# A helical minibinder against an Ig-like domain

The target was an Ig-like domain-containing protein: MYSAILSAYFAVHLLLGHCRGDLTIQVPEVPVVAIFGKDVTLNCSFSTNLNFSLGDLSVIWQLTETRQMVHKYSLRQDQQADSFVNRTALFPDELAKGNASLLLRHVRIEDEGSFTCFVRIEEHLSAPIKLQLAGMAP

The starting design was a 67-residue minibinder: SPELARRLRELNARFEVKFQAMEARVRALAEAGVSPREVRRTRGRLDAILTFAYYDEKDAIIEEDAQ

Backbone model:
Amino acid sequence: MYSAILSAYFAVHLLLGHCRGDLTIQVPEVPVVAIFGKDVTLNCSFSTNLNFSLGDLSVIWQLTETRQMVHKYSLRQDQQADSFVNRTALFPDELAKGNASLLLRHVRIEDEGSFTCFVRIEEHLSAPIKLQLAGMAP
Amino acid sequence: SPELARRLRELNARFEVKFQAMEARVRALAEAGVSPREVRRTRGRLDAILTFAYYDEKDAIIEEDAQ
């Protein structure tokens, strides 16, 4: 009997962003199959009619069952949980195009399970406040 | 630091309650006969709101401790 080829099963959930309700997220409906020790891409795309900058974009990849962070993109910077350091990446040239997919390198047995993709596009609101000084009565 | 660890434990406890409340609300919608599609959409929206709020607060705590 030869060494078993381990196929890791990943499920990614469909999510809706809360900003204006016009952000939609698309993920695979079928399990993503991965081979132990190989790389895999977990697909997540989003669409919006909003113009946004990458500074307003936040992406979180999370293990669904435990809510453990896998990879977070915020303020144009990436963070990874310790067990995923140097093993995950987003596609920087694709983020502005609505591609929030996660590259997971060197798949381990511990990676098997469900992953959730969260996307947020922030709006920055402003309103002017006028300071008016009361007149001095003579 | 011990103060950072305490603040993070308090944050985690608060959000555990919030996520439990979310699950209860989602369950109530399903029991009220809201379609499975609408229940999933509502859950996904609430989950995203709470998840981003959690990390926004966590980042603020960590940043304050580093100053």

The site lay across the target's strands, where Ile60 and Phe118 offered nonpolar surface, with Arg67, Lys72 and Arg120 supplying positive charge around it. The binder's second helix laid Thr51, Phe52 and Tyr55 on this surface, while its Asp47, Asp56 and Asp59 paired with the target's Arg67, Arg120 and Lys72, respectively. From the first helix, Phe19 also reached Arg67.

Nothing was measured in a lab: every structure and outcome here came from computer prediction. Each round mutated the parent, meaning the best binder so far, and was judged against it.

## The strand face around Ile60

Round 1 changed Thr51 to Phe and was expected to reduce affinity sharply. Threonine had rested on the target's Ile60 and Phe118. The ring kept Phe118 but left Ile60 for Gln62 and Arg67, and the binder's Glu23 gained a salt bridge to Arg67. The space may have suited only a compact side chain.

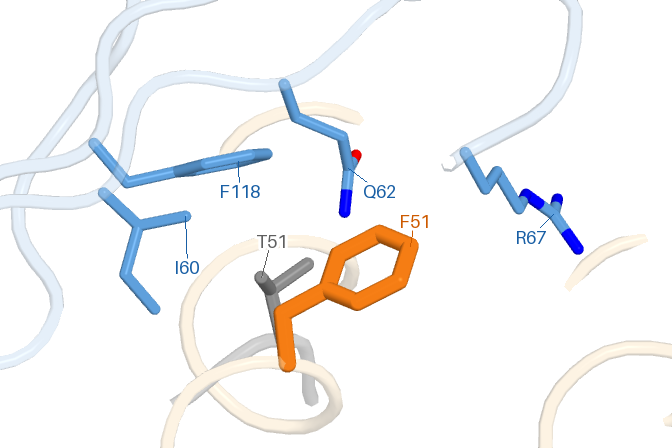
Thr51 to Phe near the target's Ile60, Gln62, Arg67 and Phe118, with the old side chain gray, the new one orange and target residues blue. Dashes in these pictures mark polar contacts in a single prediction; only those that persist from model to model count as bonds in the text.

Round 2 combined Thr51 to Gln with Tyr55 to Phe and came out far behind in the prediction. Gln51 hydrogen-bonded to the target's Gln62 but lost Ile60, while Phe55 kept tyrosine's partners. The pose moved, and the Glu23 salt bridge reappeared. Again, new polar contacts apparently failed to compensate, though either mutation could have been responsible.

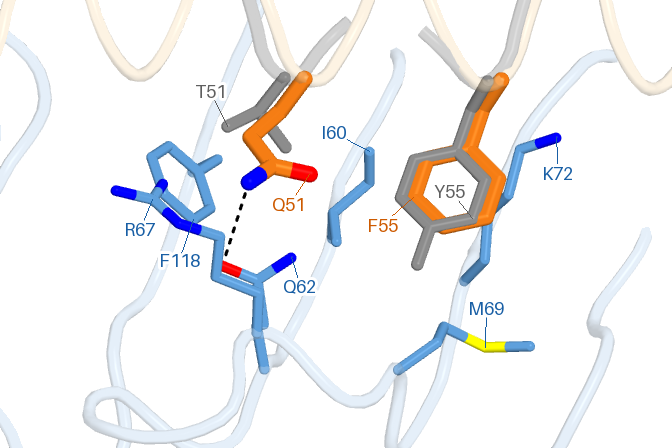
Thr51 to Gln and Tyr55 to Phe, with the target's Ile60, Gln62, Met69, Lys72 and Phe118.

## The Arg67 loop and the Phe118 strand

Round 3, Phe19 to Ala with Phe52 to Leu, was expected to give a much weaker binder. It removed one ring from the target's Arg67 and another from a patch formed by Ser58, Ile60, Phe118, Val119 and Arg120. No reliable placement of the binder emerged, so the new contacts could not be read.

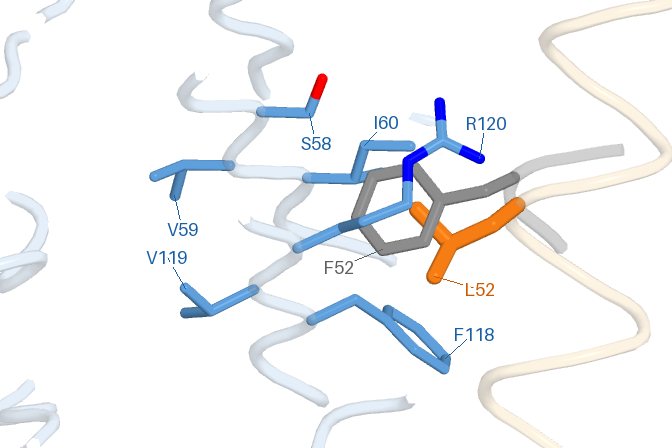
Phe52 to Leu, with the target's Ser58, Ile60, Phe118 and Arg120.

In round 4, Glu23 to Arg with Phe52 to Trp was expected to reduce affinity. Tryptophan kept the old ring's contacts and added the target's Val59. Position 23, formerly just grazing Arg67, now put a positive charge beside it, although the binder's Arg43 no longer sat close to that arginine. Repulsion or an oversized ring could explain the loss.

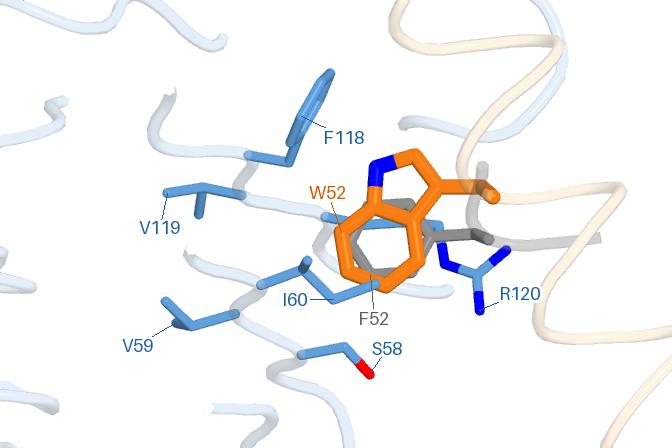
Phe52 to Trp beside the target's Ser58, Val59, Ile60, Phe118 and Arg120.

Round 5 paired Phe19 to Tyr with Phe52 to Leu and fell far behind in the prediction. Tyr19 still lay against the target's Arg67, but Leu52 reached only Ile60 and Arg120. A branched side chain probably could not cover the patch as a flat ring had.

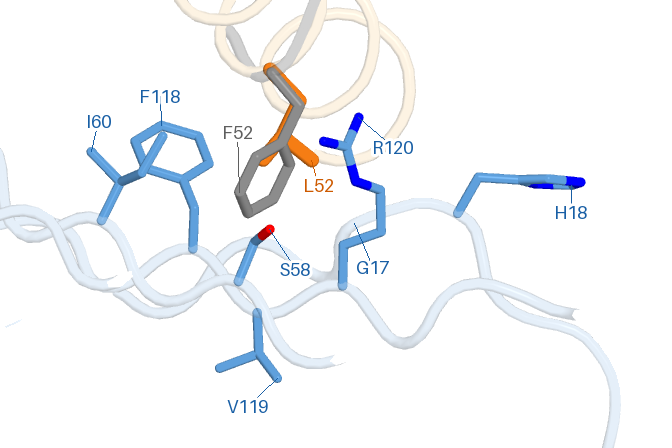
Phe52 to Leu, with the target's Ser58, Ile60, Phe118, Val119 and Arg120.

## The target's N-terminal segment and the neighboring strands

Round 6, Arg41 to Trp, left predicted affinity about unchanged. Both side chains leaned on the target's Leu16, suggesting that this peripheral contact cared little about charge or aromaticity. The parent kept its arginine.

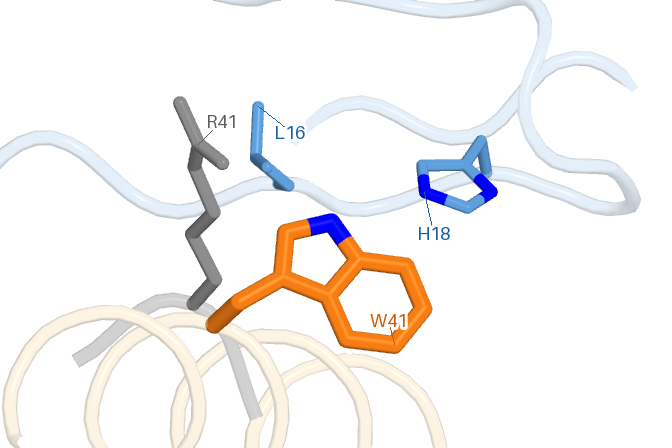
Arg41 to Trp near the target's Leu16 and His18.

Round 7 made Ala48 to His and Phe52 to Leu, and was expected to reduce affinity greatly. In a shifted pose, His48 kept alanine's contact with the target's Phe118 and hydrogen-bonded to the Val119 backbone, while the binder's Tyr55 bonded to Gln62. Leu52 again touched only Ile60 and Arg120, and that lost packing may have outweighed the new bonds.

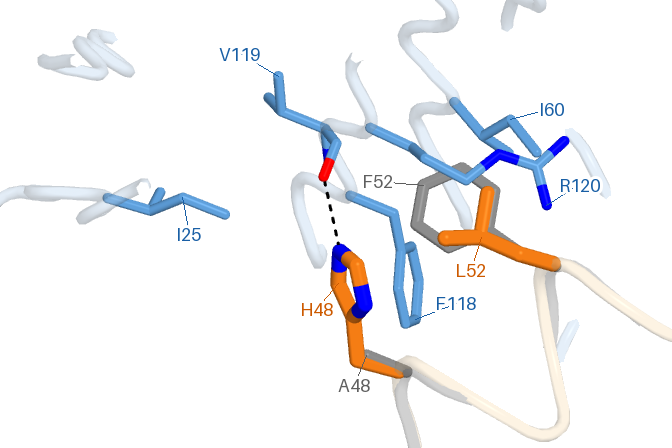
Ala48 to His and Phe52 to Leu near the target's Ile60, Phe118, Val119 and Arg120, with the old binder laid onto the new pose.

With Phe19 to Trp and Gly44 to Trp, round 8 was expected to be a weaker binder. Trp19 stayed on the target's Arg67. Gly44 had only brushed Leu16, whereas Trp44 settled against Leu14 and Leu15. The contacts did not explain the decline.

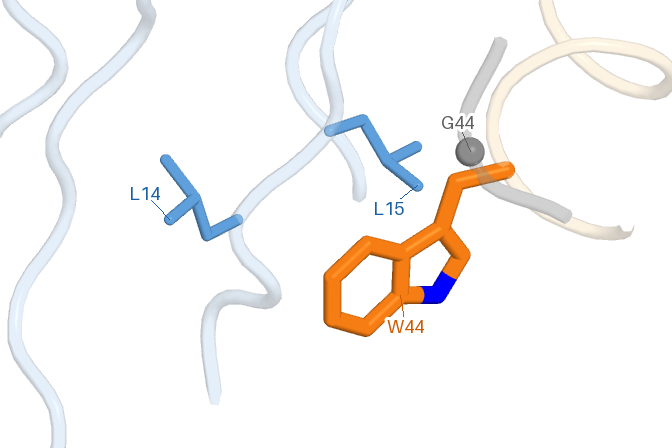
Gly44 to Trp beside the target's Leu14 and Leu15.

Round 9 changed only Phe52 to Val and came out far behind in the prediction. The binder could no longer be placed with confidence. Valine is hydrophobic but short, so the target's patch between Ile60 and Arg120 seemed to need reach and breadth as well.

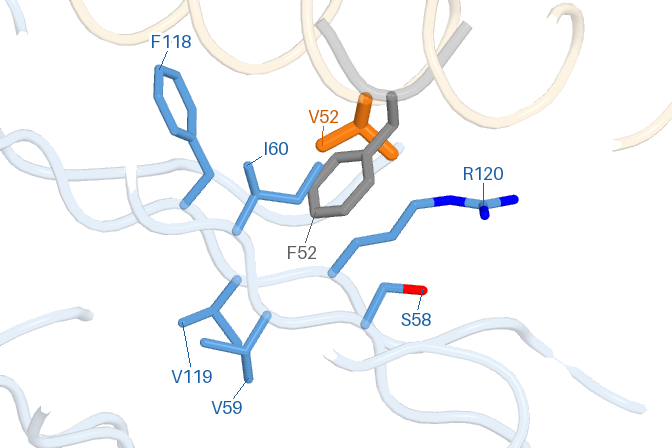
Phe52 to Val, with the target's Ser58, Ile60, Phe118 and Arg120.

Round 10, Gly44 to Ala with Ile49 to Val, came out roughly level in the prediction. Ala44 met the target's Leu15, and Val49 kept isoleucine's contact with His18. This edge appeared to tolerate small changes, but neither was carried forward.

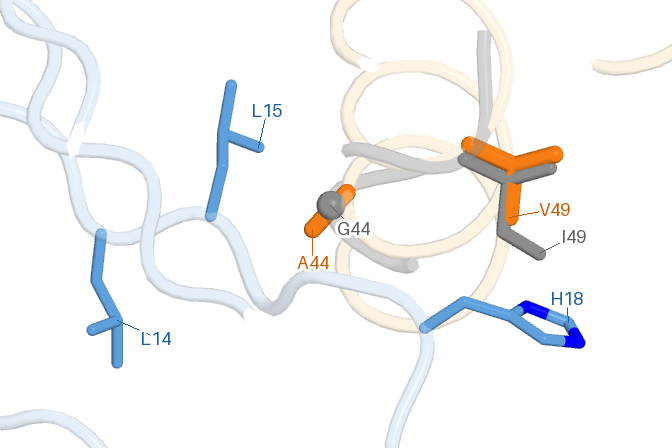
Gly44 to Ala and Ile49 to Val near the target's Leu14, Leu15 and His18.

## From Arg67 across to Met69 and Lys72

In round 11, Phe19 to Ala alone was expected to reduce affinity. The ring had covered part of the target's Arg67, as aromatic groups often do with arginine, and alanine made no lasting contact. The loss was milder than in round 3, implying that Leu52 had added to the damage there.

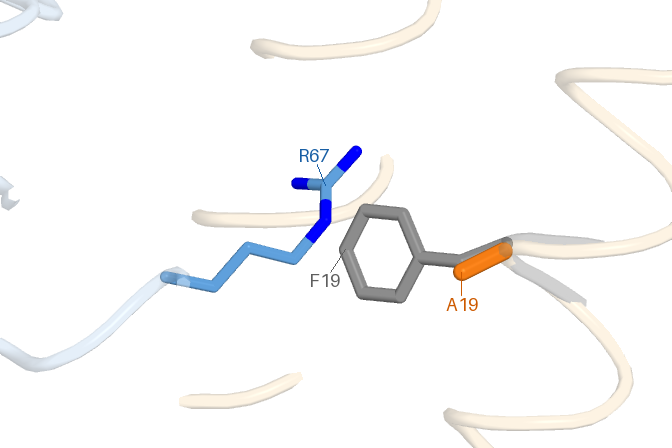
Phe19 to Ala beside the target's Arg67, with the old binder laid onto the new pose.

Round 12 joined Ala48 to Val with Phe52 to Gln and was expected to be a far weaker binder. Both original residues had touched the target's Phe118, and the variant yielded no trustworthy arrangement. Losing the ring was a plausible cause, though valine's contribution was unknown.

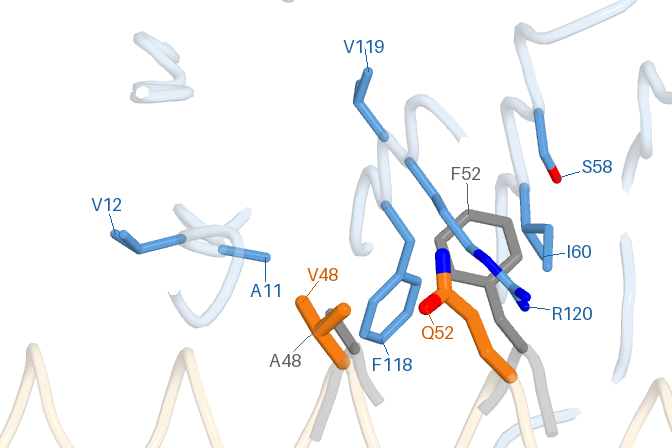
Ala48 to Val and Phe52 to Gln, with the target's Ile60, Phe118 and Arg120.

Round 13, Gly44 to Leu with Tyr55 to Phe, came out behind in the prediction. Leu44 found no steady partner, and Phe55 still lay on the target's Ile60, Met69 and Lys72. The missing hydroxyl may have mattered, but the contacts showed no clear cause.

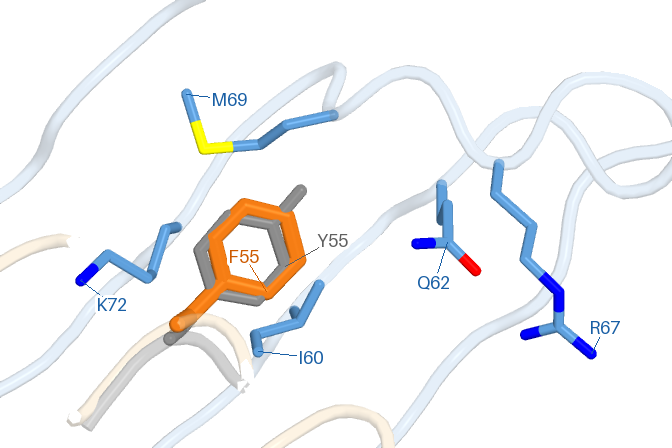
Tyr55 to Phe among the target's Ile60, Gln62, Met69 and Lys72.

Round 14 introduced Ala48 to Asn and Tyr55 to Trp, and was expected to enhance affinity. Asn48 stayed on the target's Phe118 and added a hydrogen bond to the Val119 backbone. Trp55 kept Ile60, Met69 and Lys72 and bonded to Gln62, as its indole NH allows. The pose adjusted, and the binder's Thr51 gained a hydrogen bond to Arg67.

Similar bonds from positions 48 and 55 had formed in round 7, but here Phe52 was still in place. Neither mutation could be credited alone, and both entered the new parent.

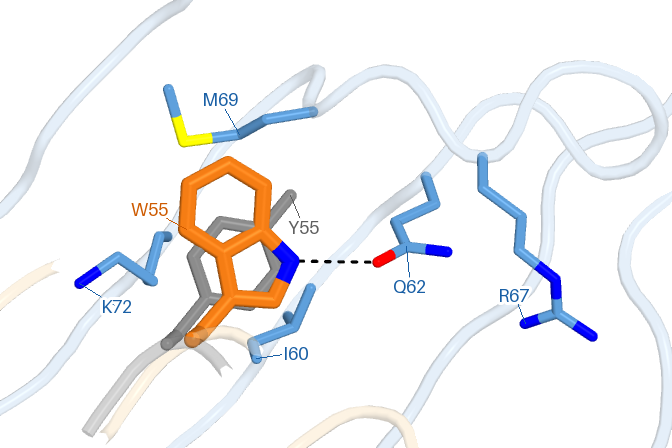
Tyr55 to Trp among the target's Ile60, Gln62, Met69 and Lys72.

## Phe118 and its surroundings

Round 15, Asp47 to Glu with Phe52 to Ala, was expected to reduce affinity severely. It lengthened the acid that had paired with the target's Arg67 and stripped the ring from the central patch. The binder's position became uncertain, so this revealed little about glutamate itself.

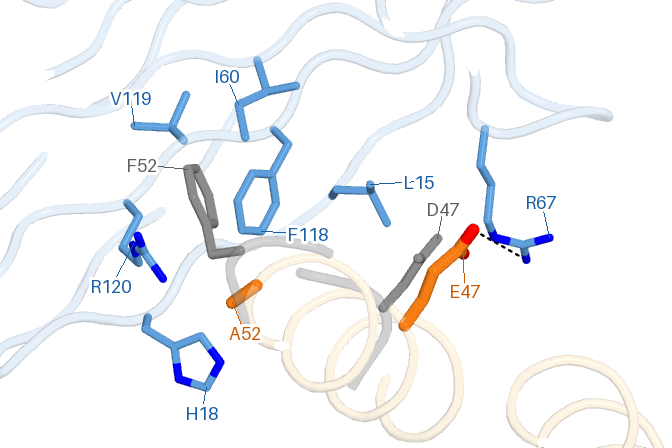
Asp47 to Glu and Phe52 to Ala, with the target's Ile60, Arg67, Phe118 and Arg120.

Round 16 changed Phe52 to Tyr and was expected to give a stronger binder. As the pose shifted, tyrosine kept all of phenylalanine's packing and added hydrogen bonds to the target's Ser58 side chain and to the backbone at Ser58, Phe118 and Arg120. The hydroxyl seemed to satisfy polar groups bordering the patch without sacrificing the ring's fit. This design became the parent.

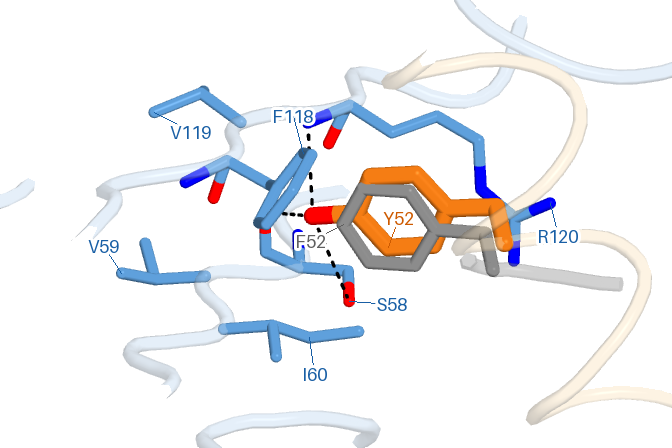
Phe52 to Tyr among the target's Ser58, Ile60, Phe118, Val119 and Arg120.

Round 17 combined Asp47 to Asn with Tyr52 to Phe and came out far behind in the prediction. Asn47 still touched the target's Phe118 but had no salt bridge to Arg67, and Phe52 kept the packing without the hydrogen bonds. The pose moved, and the binder's Thr51 also lost its bond to Arg67. Both mutations could have contributed.

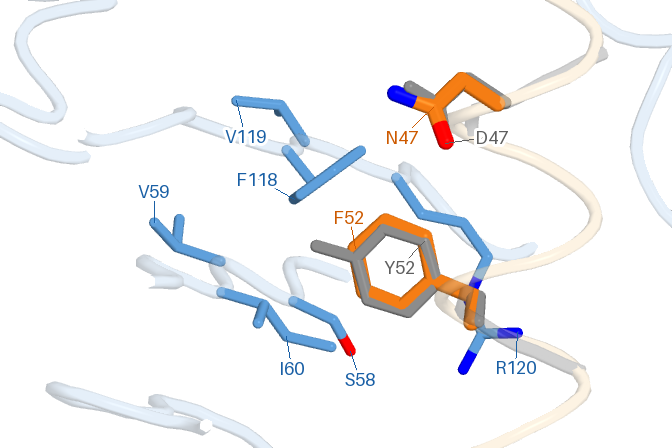
Tyr52 to Phe and Asp47 to Asn, with the target's Ser58, Ile60, Phe118 and Arg120 and the old binder laid onto the new pose.

In round 18, Phe19 to Lys with Asn48 to Arg was expected to give a much weaker binder. Lys19 only skimmed the target's Glu65 and Arg67. Arg48 kept Phe118 and the Val119 backbone bond and added Leu15, while the binder's Thr51 regained Ile60. Losing the ring on Arg67, or bringing positive charge to an already basic site, may have outweighed those gains.

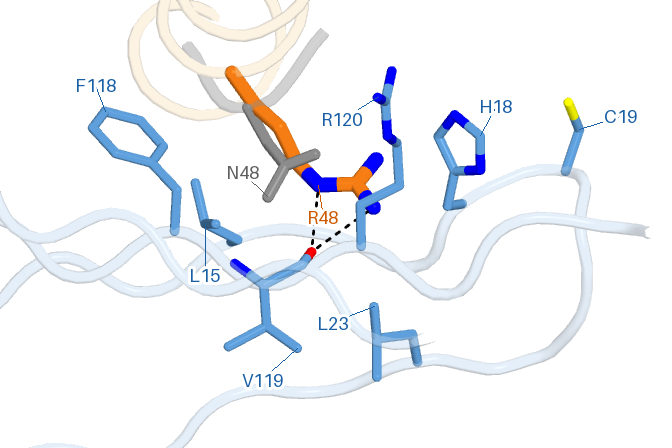
Asn48 to Arg near the target's Leu15, His18, Phe118 and Val119.

Round 19 made Asp47 to Asn alone and was expected to reduce affinity sharply. The similarly sized amide stayed on the target's Phe118, but the Arg67 salt bridge vanished and the pose shifted. That pointed to the negative charge as the important feature, and this mutation could have accounted for much of round 17's loss.

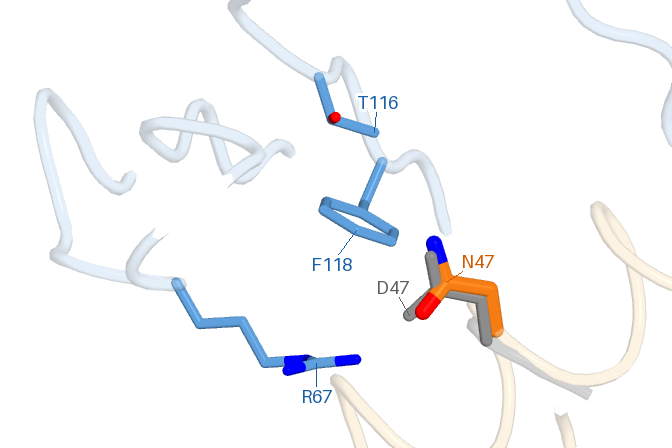
Asp47 to Asn beside the target's Arg67, Thr116 and Phe118.

## The whole interface

The best design was the one from round 16, carrying Ala48 to Asn, Phe52 to Tyr and Tyr55 to Trp: SPELARRLRELNARFEVKFQAMEARVRALAEAGVSPREVRRTRGRLDNILTYAYWDEKDAIIEEDAQ

It was expected to be a stronger binder than the starting design, and its interface was modelled with confidence.

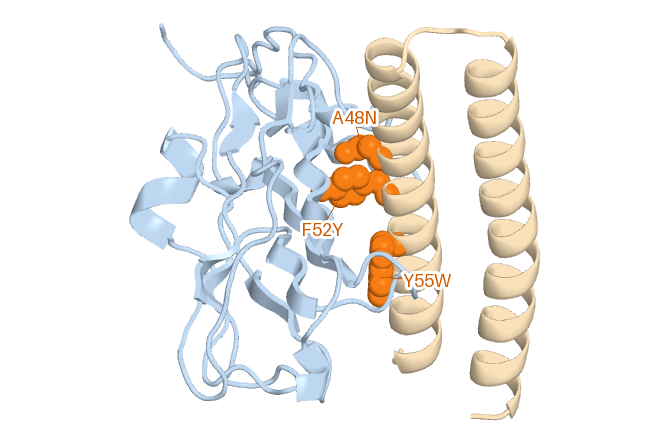
The final complex, with the target pale blue, the binder pale orange and side chains that differ from the start as orange spheres.

The predictions favored an aromatic ring at binder position 52, best of all tyrosine, which both covered the target's Ile60 and Phe118 and bonded to the surrounding backbone. Beside it, they favored Asn48 and Trp55 as a pair, reaching the target's Val119 backbone and Gln62. Around the target's Arg67, they favored a negative Asp47, a compact Thr51 and a ring at position 19. The binder's Asp56 and Asp59 remained paired with Arg120 and Lys72, though neither was tested.

The predictions argued against non-aromatic residues at 52, larger ones at 51 and neutralizing Asp47. Added positive charge near Arg67 also fared poorly, although only alongside other mutations. Changes at binder positions 41, 44 and 49, facing the target's N-terminal segment, brought no predicted gain.